Designing an antibody against a MarR family regulator

The binder covers a patch of helices, loops and strands on a DNA-binding MarR family transcriptional regulator from Micrococcaceae. It is an antibody Fv whose heavy chain lies against the helices while its light chain reaches the charged strand region, and both meet a loop bearing proline and serine. All structures and binding effects here are computed predictions and should not be taken as experimental results.

Target sequence: MSDLKLSVDSWESFFRAQVRVLQRLQRDPVFKKISIREYDVLYTLSNCPSGWVRLNELNRNVLLTQPSMSRLVERLEARGLIQRRAAEEDRRGVEIGLTQAGRELQKTIGREHAQDIHCLFSSSLSEQEMRELIRLSNKLEATANGTD

Starting design: VH: DVQLQESGPSLVKPSQTLSLTCSVTGDSDDHNIWSWIRKFPGNRLEYMGYVALYGNAHYNPSLKSRISITRDTSKNQYYLDLNSVTTEDTATYYCANGPGEYWGQGTLVTVSA VL: DIVLTQSPATLSVTPGNSVSLSCRASQSVSTDLHWYQQKSHESPRLLIKYASQLASGIPSRFSGSGSGTDFTLSINSVETEDFGMYFCQQIRTKTVTFGGGTKLEIK

The two are predicted to dock like this:
Amino acid sequence: MSDLKLSVDSWESFFRAQVRVLQRLQRDPVFKKISIREYDVLYTLSNCPSGWVRLNELNRNVLLTQPSMSRLVERLEARGLIQRRAAEEDRRGVEIGLTQAGRELQKTIGREHAQDIHCLFSSSLSEQEMRELIRLSNKLEATANGTD
Amino acid sequence: DVQLQESGPSLVKPSQTLSLTCSVTGDSDDHNIWSWIRKFPGNRLEYMGYVALYGNAHYNPSLKSRISITRDTSKNQYYLDLNSVTTEDTATYYCANGPGEYWGQGTLVTVSA
Amino acid sequence: DIVLTQSPATLSVTPGNSVSLSCRASQSVSTDLHWYQQKSHESPRLLIKYASQLASGIPSRFSGSGSGTDFTLSINSVETEDFGMYFCQQIRTKTVTFGGGTKLEIK
């Protein structure tokens, strides 16, 4: 309570940094083939053991939520980057997974995107500062998820 | 074509930390997750956990806070740390791409006084 | 945790005959189940992906079927190189689990 201004300043600094960093990264040439928001879907699908995520849960799993996830998924499917399967528990339910082409594209973009992130972060932060950023960010996320 | 090779100590004393390294050569485009799996005497397999492309990890609850799986992308290496080991942690340890698309050759670790 | 129960624990077979190995899950895993073979002194090898898809380089005498909780690995005309351990694995959840294994041995 005694540091209300500090709390608000911390929030605003954190949020402004996130917005500016995202704006910078999404302009990278690697995102000409697919947008960073489309890439986020491919990335999300690559990061679980089964490789499949229910369509109606996809917005909860991506970093960048989408107002029209179904249309984004349709575009990715039309390009042969993702595929569908029926959810066994609910035959009307649909799960989304990567095709081989989708996995290849995700890895290709991911390697260059990771390097761009590295260049941006390492030019501004020390290794110790990056580790502290991870620690603080994880702490905030846990609090936000656990207070419900 | 991808090859995985585990390395580390073959003998660890109880209460110490078991630390293993998985070195990866070649390209794997099948999965972004990298797993550690162990086989106990008696042919029982246990999936220990995985680390994803940018460092996000998930661990078997049975190992709780004893386990850490990390990566160093610049060296193309993945690491397993298991704290406070007991003789029950004696096993052959494997690293794998995905849940098991490609496996290392395995390394036997004995935990003994 | 999803428990996978494999049966039988040991199966003795004469080469040339066909066999089926069972894997039962404690709750539905949809088709998110893999099968592995492990021979003595070797690492496990992926045989079947997603219940029924044959992995690359695996002979067509191997096949898989099932969904939900009941899964079967079938080997038509067992060859001497097929003897060893067989494991099922569910990948439906982030806490991946294996079955206890079935030993396929020469009769």

The prefixes H: and L: mark the binder's heavy and light chains, and target residues have no prefix. Numbering is sequential along each chain. Every round is compared with the template, the best design so far.

Problem: Round 1 makes the replacement H:H31S in CDR-H1. What happens to predicted binding?

Solution: It is about the same, and the template stays. Histidine only grazes P49, and serine only grazes R103. Nearby, H:D27 gains a salt bridge to K107, H:N32 packs against K107, and the H:D29 backbone hydrogen-bonds to R103, yet these gains bring no clear benefit.

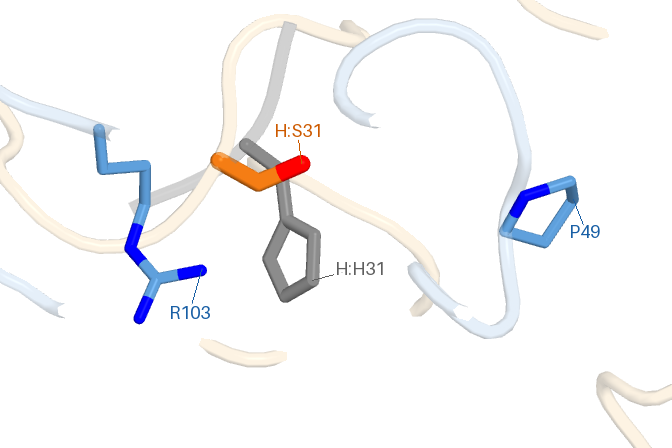
H:H31S is shown near P49 and R103, with the old side chain gray, the new one orange and target residues blue. Here and below, any dashes link polar atoms that lie close in one sampled model; a bond that most other predictions lack is treated as absent in the text.

Problem: Round 2 tries L:Y50S in CDR-L2. How does it fare?

Solution: The replacement is predicted to weaken binding and is dropped. Tyrosine rests against W52 and hydrogen-bonds to the backbone of target S50. The variant cannot be placed reliably, but serine is probably too short for either role.

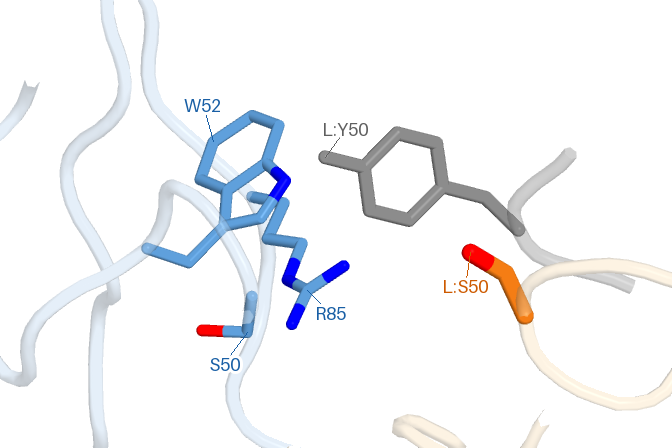
L:Y50S is shown with target S50, W52 and R85.

Problem: What does L:D32E, in CDR-L1, do in round 3?

Solution: It underperforms in silico, so aspartate stays. L:D32 sits against S50 and forms a salt bridge with R85. Glutamate keeps the charge, so its extra length may be the difficulty, although its contacts are uncertain.

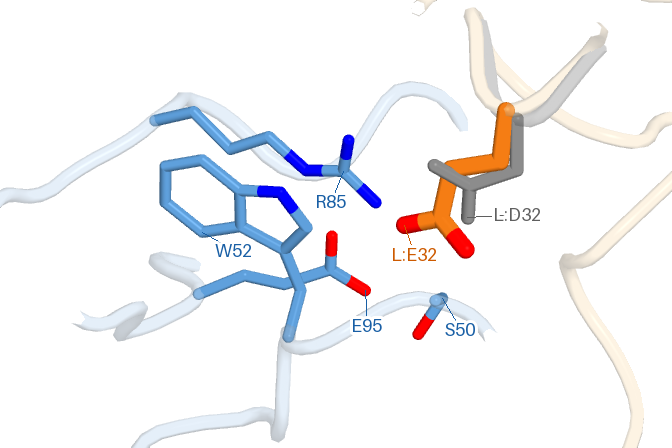
L:D32E is overlaid on the template's pose beside target S50, W52, R85 and E95.

Problem: Round 4 combines L:D32G/L:Y50F/L:R92K across the light-chain CDRs. What follows?

Solution: Predicted binding is much weaker, and the template is kept. Glycine removes the carboxylate that pairs with R85, and phenylalanine lacks the hydroxyl that bonds to S50. Lysine keeps the charge of L:R92, which bridges to E89 and E95, but loses its broad guanidinium group. No dependable structure emerges, and any of these changes could contribute.

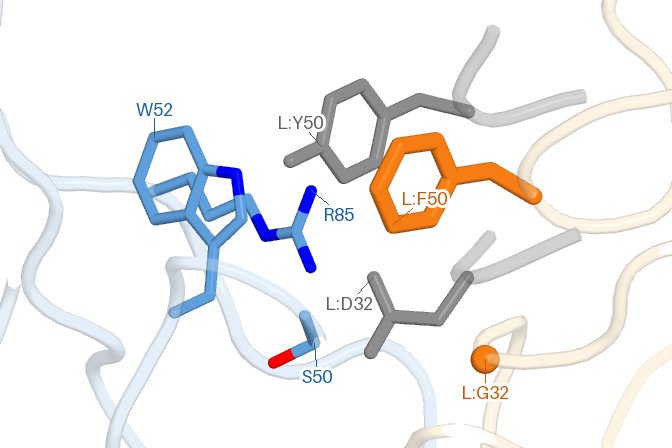
L:D32G/L:Y50F is shown with target S50, W52 and R85.

Problem: Round 5 alters CDR-H1, CDR-H2 and CDR-L1 with H:D30N/H:Y54M/L:D32E. How does it compare?

Solution: The set is expected to hurt binding and is discarded, its geometry unresolved. In the template, H:D30 merely brushes R103 and K107, while H:Y54 lies against Y43 and A114 and hydrogen-bonds to the G110 backbone. Methionine cannot donate that bond, but L:D32E already underperforms alone, so the heavy-chain replacements may not be at fault.

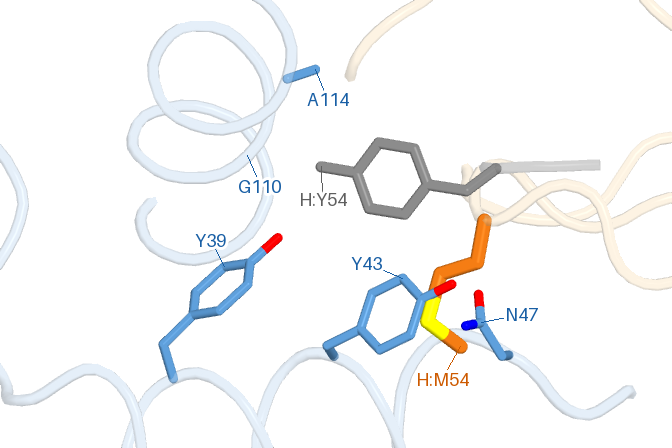
H:Y54M is overlaid on the template's pose near target Y43, G110 and A114.

Problem: In round 6, what comes of H:H31V/H:N32H/L:Y50S, in CDR-H1 and CDR-L2?

Solution: It is predicted to diminish binding, and the template stands. H:H31 is peripheral here, but H:N32 hydrogen-bonds to S46 and Q106, an arrangement a bulkier histidine might disturb. With the variant's placement uncertain and the unfavorable L:Y50S included, that remains conjecture.

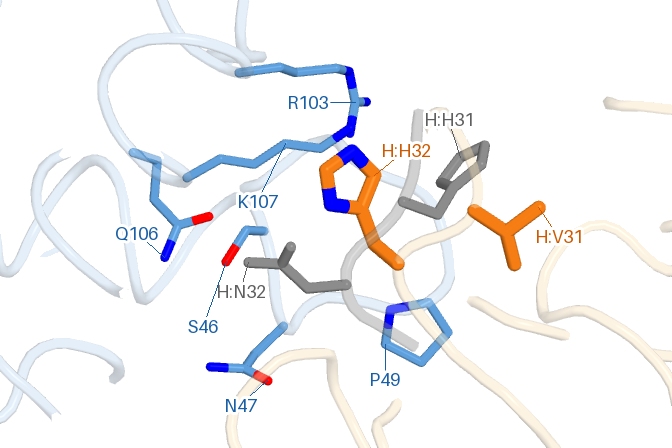
H:H31V/H:N32H is shown near target S46, P49, R103 and Q106.

Problem: Round 7 puts H:Y54R into CDR-H2. What is the effect?

Solution: Predicted binding is essentially unchanged, so tyrosine stays. Arginine gives up G110 and A114 but forms a salt bridge with D40, packs against Y43 and L63, and hydrogen-bonds to T44 and, through its backbone, Y43. Meanwhile L:I91 loses its backbone bond to S50, which may offset those gains.

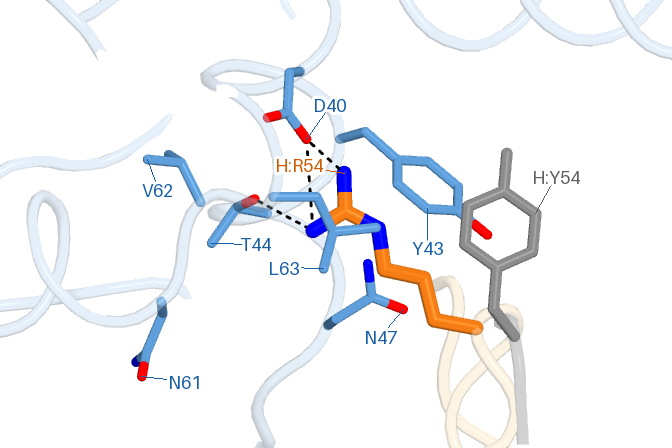
H:Y54R is shown near target D40, Y43, T44 and L63, with the old binder overlaid on the new pose.

Problem: Round 8 tests L:Y50W in CDR-L2. How does it perform?

Solution: Tryptophan underperforms in silico and is set aside, with no trustworthy bound structure. It offers a larger ring but no hydroxyl for the S50 backbone. Together with the serine result, this suggests that the site beside W52 favors tyrosine's particular pairing of ring and hydroxyl.

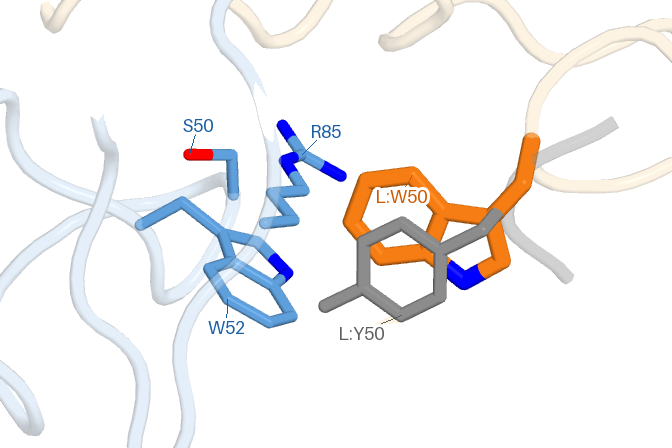
L:Y50W is shown with target S50, W52 and R85.

Problem: Round 9 makes H:D29Q/L:D32W/L:I91Y, in CDR-H1, CDR-L1 and CDR-L3. What results?

Solution: The combination is predicted to weaken binding greatly and is not kept. H:D29 only skims R103 and K107, whereas L:I91 packs against P49 and S50 and shares a backbone hydrogen bond with S50. Tryptophan removes the charge facing R85, and the new rings may crowd the target loop, though the model gives no reliable arrangement to check.

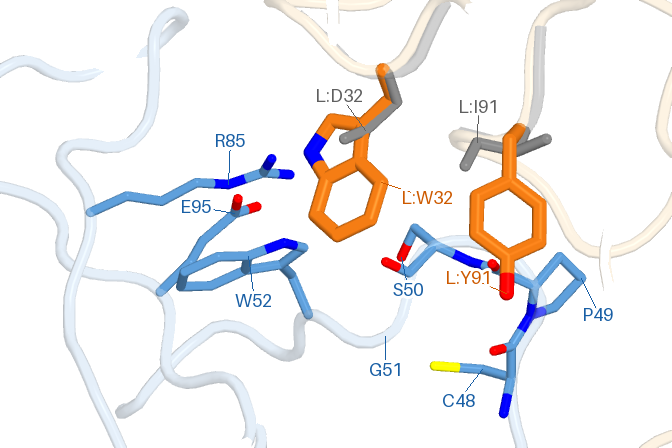
L:D32W/L:I91Y is overlaid on the template's pose around target P49, S50, W52 and R85.

Problem: What does H:L53F, in CDR-H2, do in round 10?

Solution: It is predicted to strengthen binding and enters the template. Leucine lies against Y43, whereas phenylalanine settles against K107, G110 and R111. The flat ring plausibly suits the helix surface left open by glycine and flanked by long side chains. H:A52 loses its packing with N47 along the way.

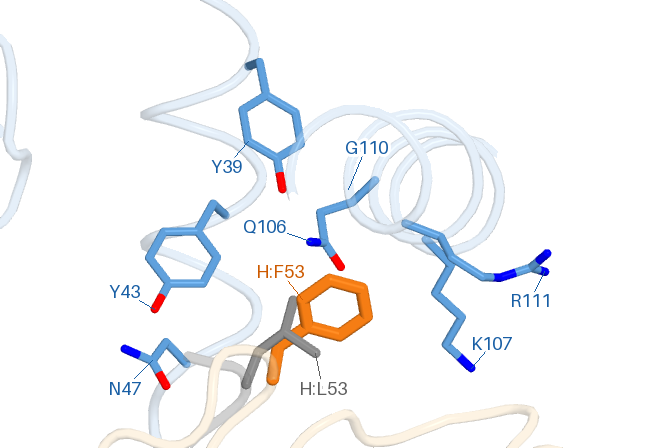
H:L53F is shown with target Y43, K107, G110 and R111.

Problem: Round 11 introduces H:D29S/H:A52V/L:T31I, in CDR-H1, CDR-H2 and CDR-L1. How does it fare?

Solution: This design outperforms in silico and becomes the template. Valine packs against N47 and isoleucine against R85, where alanine and threonine hardly reach. Serine, like aspartate, stays at the fringe of R103 and K107, while the H:D30 backbone gains a hydrogen bond to R103. Better filling of small gaps is a plausible explanation, but no replacement can be credited alone.

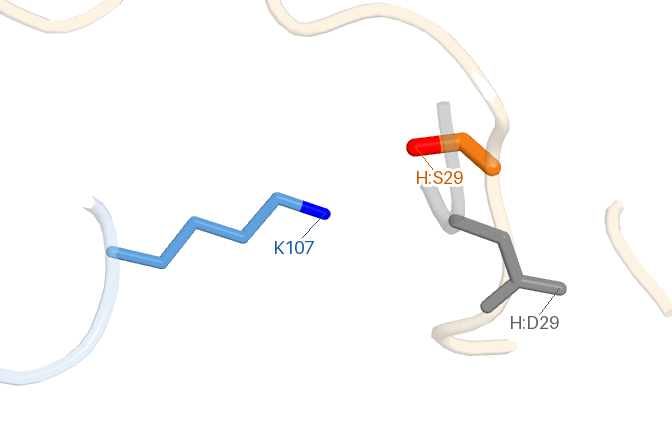
H:D29S is shown beside target K107.

Problem: Round 12 makes H:N56R in CDR-H2. What happens?

Solution: Arginine is predicted to boost binding and is carried forward. Asparagine scarcely meets Y43, whereas arginine bonds to it through its backbone and also hydrogen-bonds to N138, probably thanks to its reach. H:N32 gains packing with R103 and a bond to its backbone, and H:Y50 bonds to the N47 backbone. These gains apparently outweigh lost contacts of H:I33 with N47, H:F53 with G110 and H:Y54 with Y39.

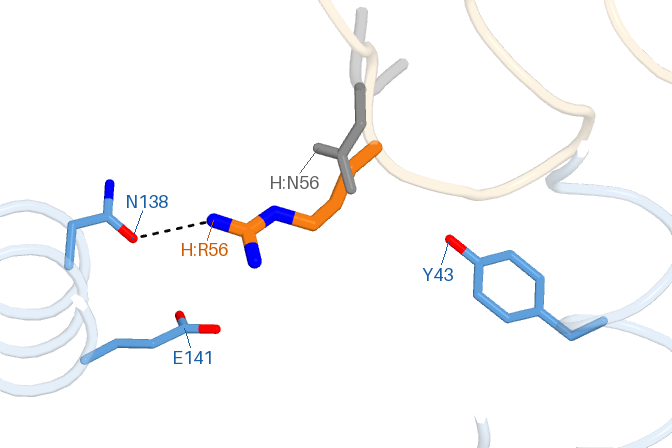
H:N56R is shown with target Y43, N138 and E141.

Problem: In round 13, how does L:I91M in CDR-L3 compare?

Solution: Predicted binding is weaker, so isoleucine stays. Methionine keeps the P49 contact and the backbone bond to S50 but no longer packs against S50, suggesting that a branched side chain fits better. L:K94 gains contact with P49, while H:N32 loses its bond to the R103 backbone and H:V52 its packing with S46.

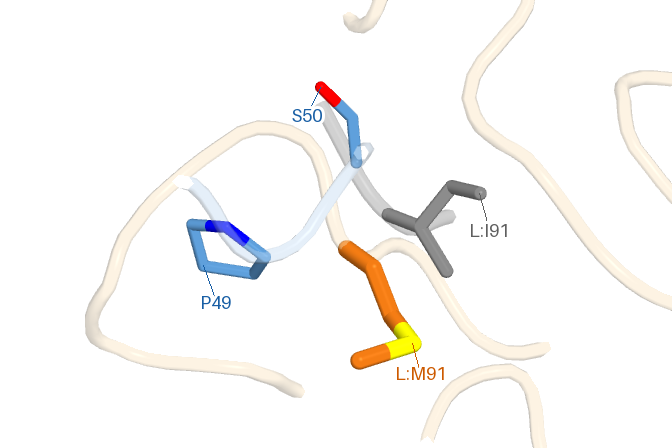
L:I91M is shown with target P49 and S50.

Problem: Round 14 changes CDR-H2 and CDR-L3 with H:F53Y/L:I91Y/L:T93V. What is the result?

Solution: The set is expected to hurt binding badly and is rejected. H:Y53 still lies against K107 but lacks phenylalanine's backbone bond to Q106. L:Y91 still covers P49 and S50 but loses the backbone bond to S50, and L:V93 remains as marginal to P49 as threonine. The H:H31 backbone gains a bond to K107, while H:N32 loses its bond to R103 and H:R56 its bond to Y43. Added bulk may shift the binder, although the cause is not isolated.

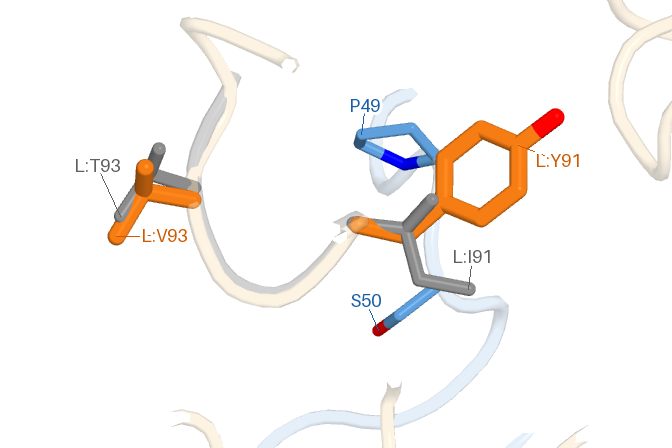
L:I91Y/L:T93V is shown with target P49 and S50.

Problem: Round 15 tries H:H31I/H:I33F/H:R56N, in CDR-H1 and CDR-H2. What follows?

Solution: The variant underperforms in silico, leaving the template unchanged. In this template H:H31 packs against P49 and bonds to its backbone, whereas isoleucine only brushes K107. H:F33 preserves the contact with P49, and H:N56 keeps the Y43 bond but loses N138. H:N32 also loses its R103 bond, and L:Y50 its W52 packing. Undoing round 12 probably contributes.

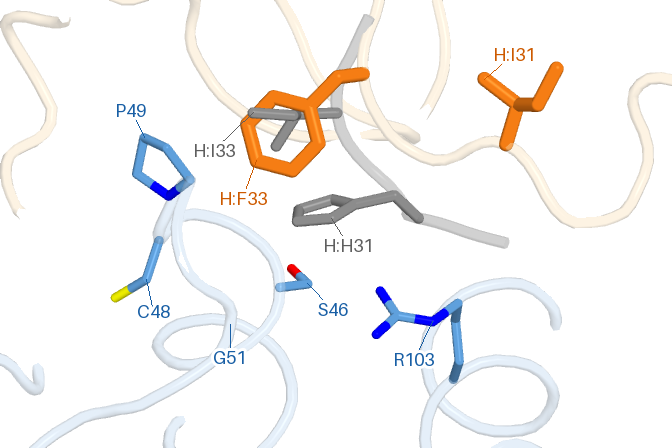
H:H31I/H:I33F is shown near target S46, P49 and R103.

The best design is the template from round 12, carrying H:D29S/H:A52V/H:L53F/H:N56R/L:T31I. Its predicted binding is much stronger than the starting design's, and its interface is modelled with confidence.

Final design: VH: DVQLQESGPSLVKPSQTLSLTCSVTGDSSDHNIWSWIRKFPGNRLEYMGYVVFYGRAHYNPSLKSRISITRDTSKNQYYLDLNSVTTEDTATYYCANGPGEYWGQGTLVTVSA VL: DIVLTQSPATLSVTPGNSVSLSCRASQSVSIDLHWYQQKSHESPRLLIKYASQLASGIPSRFSGSGSGTDFTLSINSVETEDFGMYFCQQIRTKTVTFGGGTKLEIK

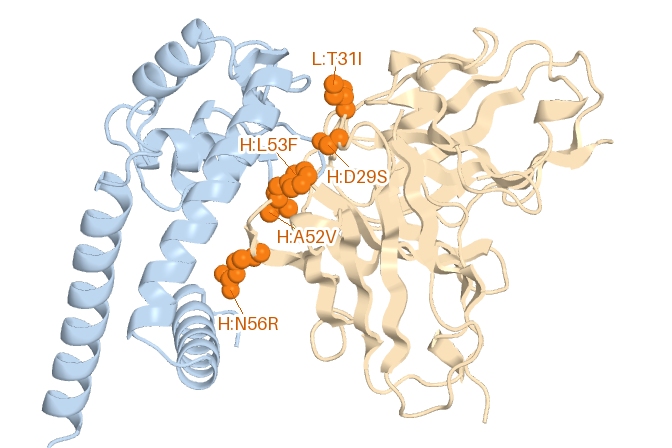
The final complex is shown with the target pale blue, the binder pale orange and side chains that differ from the start as orange spheres.

The predictions favor a close fit around the target's P49 and S50 loop. That means branched L:I91 with its backbone bond, tyrosine at L:Y50 beside W52, and short, acidic L:D32 facing R85. H:H31, H:I33, H:Y50 and L:V96 also surround P49, and basic L:R92 pairs with E95.

Along the helices, they favor aromatic H:F53 against K107 and long, polar H:R56 reaching N138, with H:N32 supplying hydrogen bonds to S46, Q106 and R103. Position H:54 accepts tyrosine or arginine. Modest hydrophobic side chains at H:V52 and L:I31 fit against N47 and R85, though they are supported only as a group with H:D29S.

The predictions disfavor lengthening L:D32, exchanging L:Y50 for serine or tryptophan, and putting methionine at L:I91. Tyrosine at L:I91 also deserves caution, since both combinations containing it are predicted to weaken binding greatly.